Engineer: The target is an outer membrane protein beta-barrel domain-containing protein from Bacteroidota: MYKKLLFLAFTIFFVANSYSQLNVSYHQSNLPFIGVGYDINQRLTPELRLGTDQFISDMSLEAVLTYKFIKKEDYDFYGGLGYRVNAFEGLVAPVGLNFYPFNEKKFGFHIEAAPILLDADILRGSFGIHYRFL

The starting nanobody, numbered sequentially, is: EVQLVESGGGTVQPGGSLRLSCEVSGTVSISATSGWDRQAPGKQRELVATINSLDIPFYADSVKGRFAISRDKDKNTVYLEMNNLKPEDTAVYYCDVKNHRKGSPYLYTSWGQGTQVTVSS

Folding the sequences together gives this model.
Amino acid sequence: MYKKLLFLAFTIFFVANSYSQLNVSYHQSNLPFIGVGYDINQRLTPELRLGTDQFISDMSLEAVLTYKFIKKEDYDFYGGLGYRVNAFEGLVAPVGLNFYPFNEKKFGFHIEAAPILLDADILRGSFGIHYRFL
Amino acid sequence: EVQLVESGGGTVQPGGSLRLSCEVSGTVSISATSGWDRQAPGKQRELVATINSLDIPFYADSVKGRFAISRDKDKNTVYLEMNNLKPEDTAVYYCDVKNHRKGSPYLYTSWGQGTQVTVSS
């Protein structure tokens, strides 16, 4: 029990010391969601996602860890793994693309495909917008 | 193929208490949300309480602090503890389960047949 609290405290401390690596996103989808991510070494991104298709007691929460296996100035490709709880629960395996067509590379777009396995057993496709607090 | 059987309704005096039970059987996803609705004569059906797959309860403002929803996952049973009952709580109470089919992004709701709760002096 205290180990979980210590892990949470360590995670918060780590994020607080790495400000300017946060990103936020909205994904239009058959299971739409918003996300808040944290870019580690500009490649590894833990992200928390909140489903927006249902509200109140049916809101789902999803945690994923993604890795950018191809990273260029204007785009990157990522893959990852995570888990979604509450509505449409399951193991999530996202694969996607971020695209930054503007000069400052803060605002961008993304396309993602993510099978959600186990209980949900569905393929989620999404596209949307993405903002980095560089 | 979800079947819901409610029990525990009846007639009680104002200020009294009742405990409703809902036994859930059939194919239910582990992410399903359970709850209770009610419908008084001449009124629209309204939400009373829900409990999601994480066991987090939500209540209508009219019953908050007086009613408590809970779940026994071993018995597949959802409970509604109703305390300090008022005449305005008189209604048919329906158990519900909000579920999904594998491969579908849509939720669907199954209801029981209802149990009468009457609060009168």

Analyst: All structures and binding outcomes here are computed predictions, not measurements.

Engineer: Round 1 makes F58M and K102R in the binder. F58 rests against target I56 and S57, while K102 touches target D121 and hydrogen-bonds to the L118 backbone. Gain, loss or neutral for binding?

Analyst: A predicted loss, so the starting design remains the current lead. No reliable pose emerges to explain why these fairly conservative substitutions hurt.

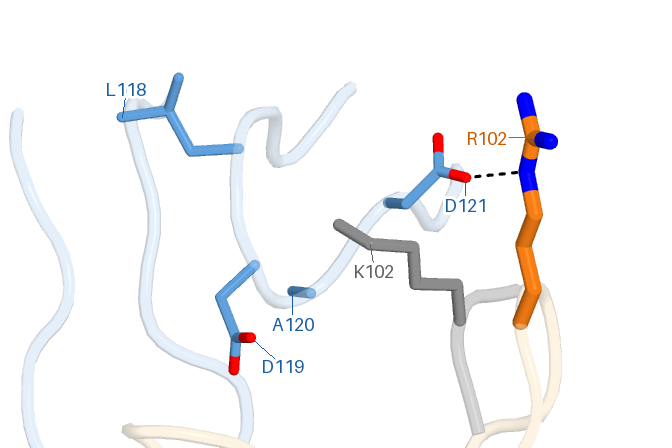
K102R near target L118 to D121, with the old side chain gray, the new one orange and target residues blue. The close-ups each come from a single predicted structure, whose polar contacts are dashed; the text counts only contacts that most of the models share.

Engineer: Round 2 tries N52G and G103E. Binder N52 hydrogen-bonds to the target's S57 backbone and touches N86; G103 pairs backbones with target A120 and D121. Does binding go down?

Analyst: Yes, it is predicted to drop sharply, with no dependable pose. Glycine removes N52's bonding amide, and glutamate may crowd or repel the acidic stretch around target D121.

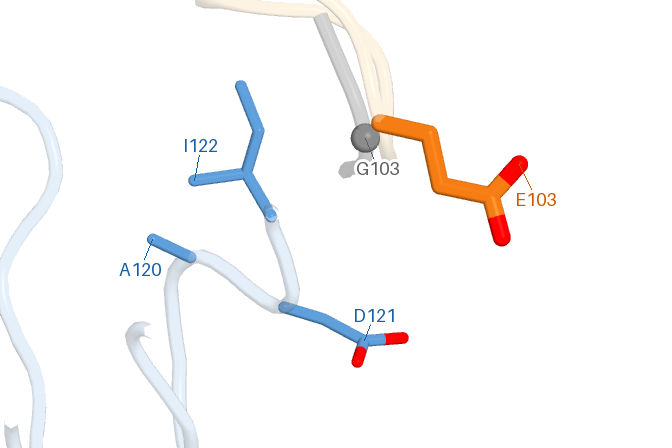
G103E beside target A120, D121 and I122.

Engineer: Round 3 pairs S29A with S104H. Binder S29 only grazes target D119, as S104 does target F88 and I122. Does the variant retain, exceed or fall short of the current lead's binding?

Analyst: It falls short in the prediction. Its placement is uncertain, and such faint original contacts don't explain the decline.

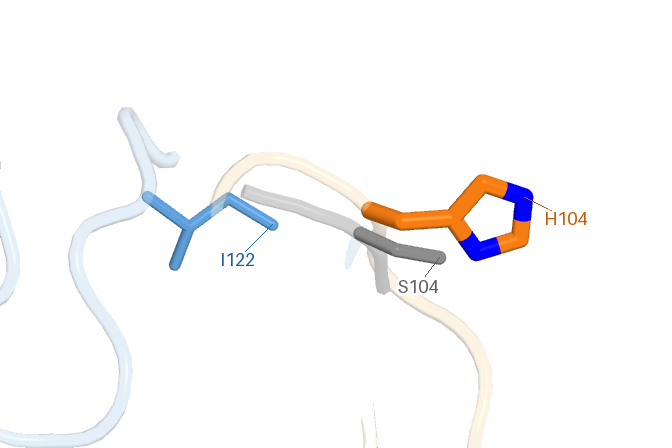
S104H beside target I122.

Engineer: Round 4 brings N52Q and L54F in CDR2, where N52 meets target S57 and N86, and L54 lies against target V85 and N86. Does the target get a stronger partner?

Analyst: No, a weaker one is predicted, without a trustworthy pose. Both side chains grow, so one or both may fit poorly near target N86.

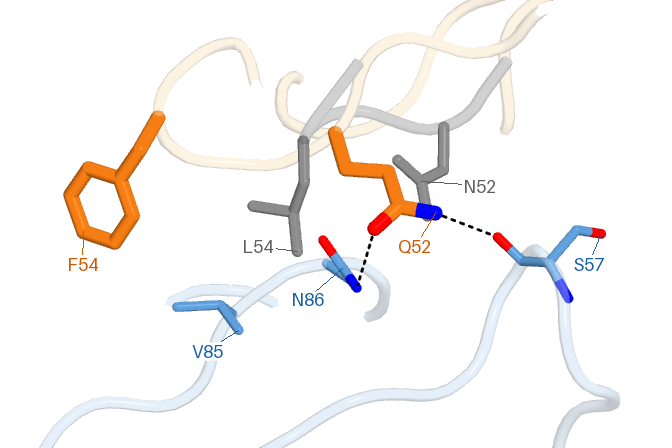
N52Q and L54F with target S57, V85 and N86.

Engineer: Round 5 makes S29V and K102E. Binder S29 brushes target D119, and K102 contacts target L118 and D121. What happens to complex formation?

Analyst: It is predicted to be strongly disfavored. No pose is convincing, but glutamate would bring negative charge near target D119 and D121, making repulsion plausible.

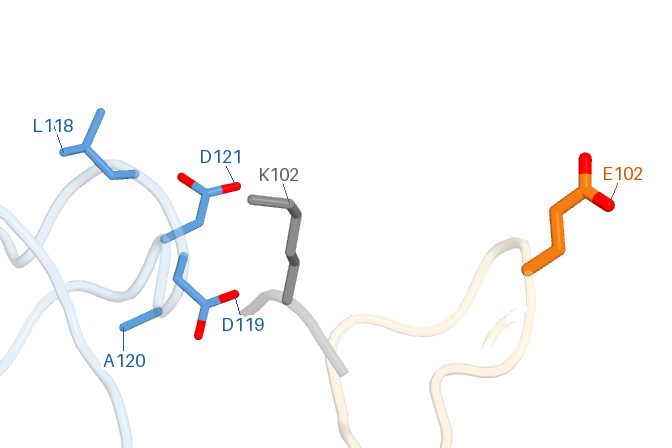
K102E laid onto the earlier design's pose, near target L118 to D121.

Engineer: Round 6 tries S29K and S53N. Binder S29 skims target D119, and S53 hydrogen-bonds to target N86. Does this sacrifice binding strength?

Analyst: No, predicted strength improves, and both substitutions enter the current lead. K29 rests against target D119, and N53 lies against target N86, bonding to it through its own backbone. Binder S31 and T33 gain hydrogen bonds, although I30 leaves target D119 and S31 leaves target A87. Lysine may suit the acidic loop, and asparagine may fit N86 more closely, but their contributions can't be separated.

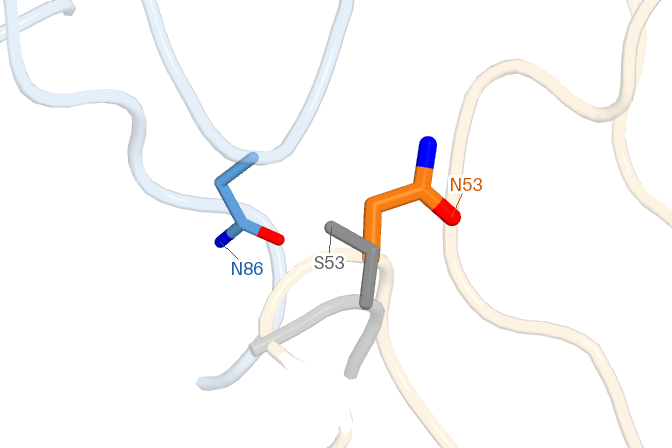
S53N beside target N86.

Engineer: Round 7 introduces H100Y and G103Y in CDR3. H100 touches target F88 and bonds to the A120 backbone; G103 pairs backbones with target D121. Is that a gain, a loss or neutral?

Analyst: A large predicted loss, with no clear placement. Two bulky rings may prevent the close approach those backbone bonds require.

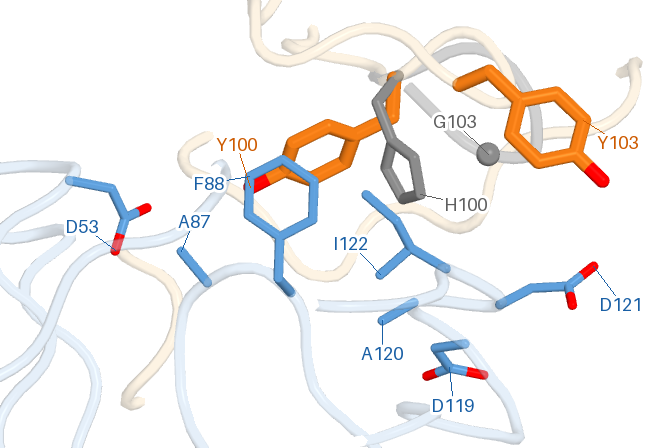
H100Y and G103Y laid onto the earlier design's pose, near target residues including F88, A120 and D121.

Engineer: Round 8 makes I30K and L107R. Binder I30 now has no stable target contact, while L107 leans on target Q54 and F88. Does binding decrease?

Analyst: No, it is predicted to rise, and the current lead takes both substitutions. K30 forms a salt bridge with target E89 and a backbone hydrogen bond to D119. R107 keeps the F88 contact, hydrogen-bonds to Q54 and forms a salt bridge with target D58. Nearby bonds rearrange, with binder K29 gaining and T33 losing. Matching positive charges to target carboxylates probably helps, though neither substitution is tested alone.

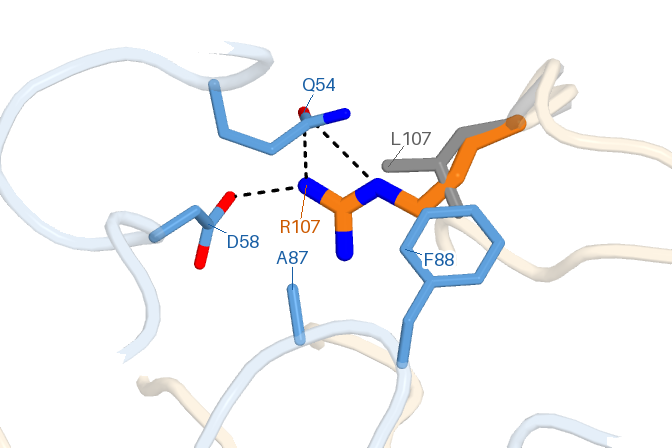
L107R among target Q54, D58, A87 and F88.

Engineer: Round 9 tries H100G and K102G. Binder H100 contacts target F88 and the A120 backbone, and K102 rests on target D121. Does this match, exceed or fall short of the current lead?

Analyst: Its predicted binding falls far short, and no reliable pose appears. Glycines remove both side chains and may make CDR3 too flexible.

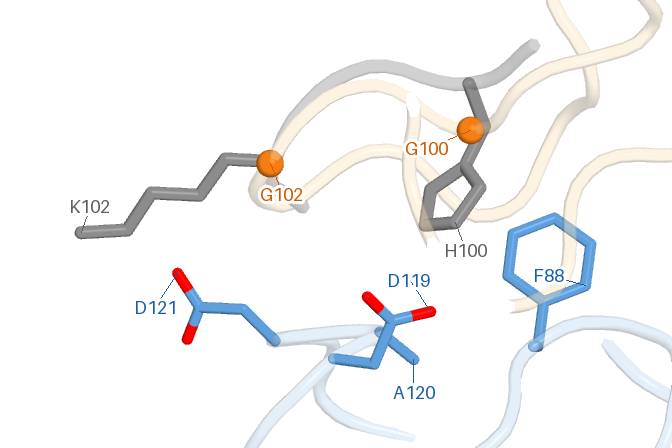
H100G and K102G near target F88, D119, A120 and D121.

Engineer: Round 10 combines N52Y and S104G. Binder N52 bonds to the target's S57 backbone and touches N86; S104 grazes target F88 and I122. Is this a stronger partner?

Analyst: No, a much weaker one is predicted. Y52 bonds to target S57 and presses against D58 but leaves N86, while G104 stays marginal. Binder T33 loses target D58, and S31 loses its bond to F88. The ring may displace CDR1 from its contacts, though the glycine could also contribute.

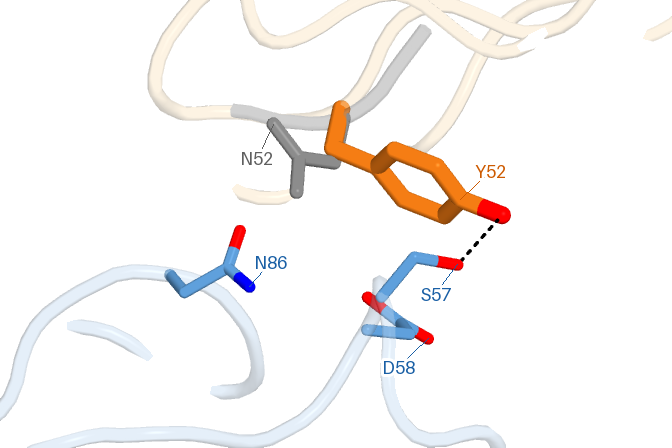
N52Y with target S57, D58 and N86.

Engineer: Round 11 makes K30S and S104H. Binder K30 pairs with target E89 and contacts D119; S104 brushes target F88 and I122. How does complex formation respond?

Analyst: It is predicted to be disfavored. S30 bonds to target D119 but loses the E89 salt bridge, and H104 remains peripheral. Binder S31 loses contacts with target A87 and F88, and P105 with I122. These losses may outweigh a new salt bridge from binder K102 to target D121.

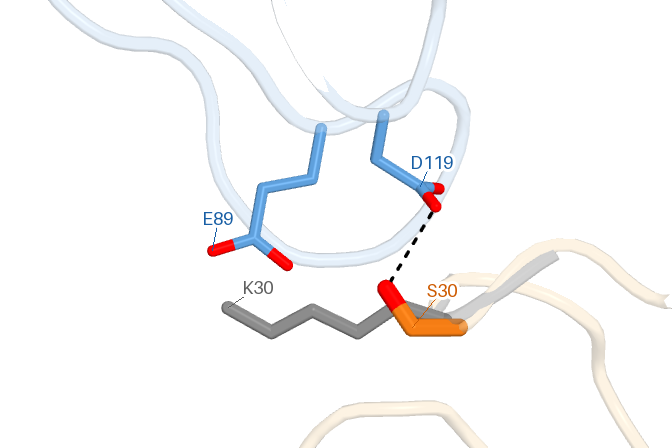
K30S near target E89 and D119.

Engineer: Round 12 tries N52D and Y106H. Binder N52 engages target S57 and N86, while Y106 hardly reaches target F88. Is binding strength sacrificed?

Analyst: Yes, heavily, according to the prediction. D52 bonds to target N86 but loses the S57 backbone bond, and H106 has no lasting contact. Aspartate lacks asparagine's hydrogen-bond donor and sits near the like charge of target D58, which probably accounts for some of the damage.

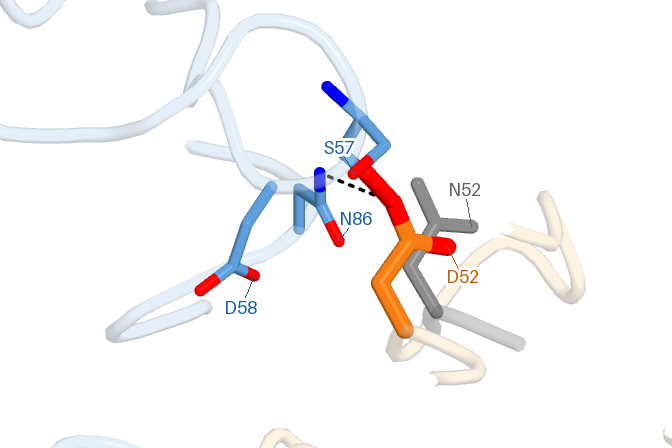
N52D with target S57, D58 and N86.

Engineer: Round 13 brings S31I and T50K. Binder S31 touches target A87 and hydrogen-bonds to D119 and the F88 backbone; T50 now just grazes target S57. Gain, loss or neutral?

Analyst: A large loss in predicted binding. K50 bonds to target S57, but I31 holds no steady contact, and binder K29 and K30 lose their bonds to target D119. Replacing a small hydroxyl side chain with a branched hydrocarbon may dislodge this part of CDR1, although K50 could share the blame.

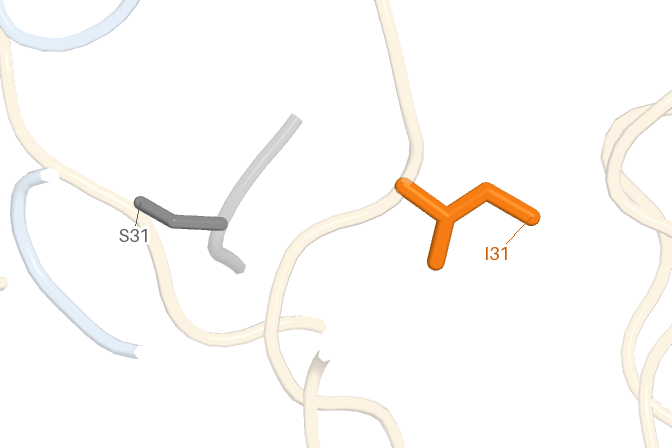
S31I with the old binder laid onto the new pose and no target residue close enough to draw.

Engineer: Round 14 makes L54R and R107P. Binder L54 touches target N86, and R107 engages target Q54, D58 and F88. Does binding go down?

Analyst: Yes, steeply in the prediction, with no credible pose. Proline cannot supply arginine's salt bridge and may distort CDR3; the effect of R54 is unresolved.

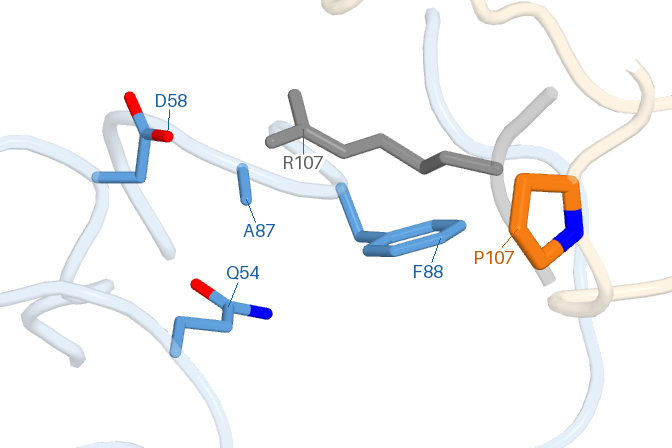
R107P near target Q54, D58, A87 and F88.

Engineer: Round 15 tries K29R and S31N. Binder K29 bonds to the target's D119 backbone, and S31 contacts target A87, F88 and D119. Does the variant retain, exceed or fall short of the current lead's binding?

Analyst: It is predicted to fall far short, with its placement unsettled. Asparagine, like isoleucine, may be too large at position 31, though R29 could also interfere.

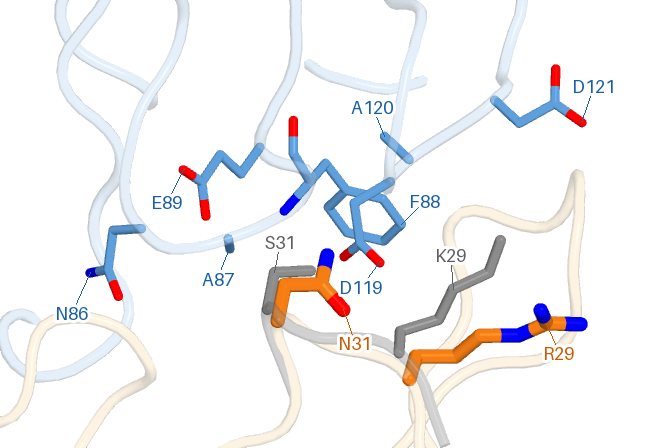
S31N and K29R near target N86 to E89 and D119 to D121.

Engineer: Which design is best overall?

Analyst: The round 8 design, carrying S29K, I30K, S53N and L107R. It is predicted to bind far better than the start, with moderate confidence in its interface. Its sequence is: EVQLVESGGGTVQPGGSLRLSCEVSGTVKKSATSGWDRQAPGKQRELVATINNLDIPFYADSVKGRFAISRDKDKNTVYLEMNNLKPEDTAVYYCDVKNHRKGSPYRYTSWGQGTQVTVSS

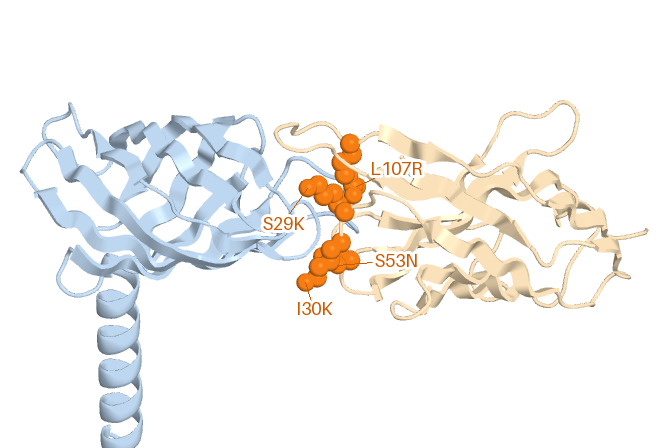
The final complex, with the target pale blue, the binder pale orange and side chains that differ from the start as orange spheres.

Engineer: What does this target want from a binder?

Analyst: The predictions favor positive side chains facing its acidic loops: binder K29 at target D119, K30 at E89 and R107 at D58, with K102 retained beside D121. Compact polar residues supply hydrogen bonds: binder S31 to target F88 and D119, T33 to D58, N52 to S57, and N53 to N86 and E89. Binder L54 rests on target N86, H100 on F88, and P105 on N30, L31 and I122, while G103 pairs backbones with D121.

Because substitutions come in pairs, individual preferences are inferences. The predictions argue against acidic residues at binder positions 52, 102 and 103, extra bulk at 31, 52, 54, 100 and 103, glycines at 52, 100 and 102, and proline at 107. Positive charge alone appears insufficient, since the variants carrying T50K and L54R fare poorly; it seems to help where it meets a target carboxylate and leaves room for the neighboring hydrogen bonds.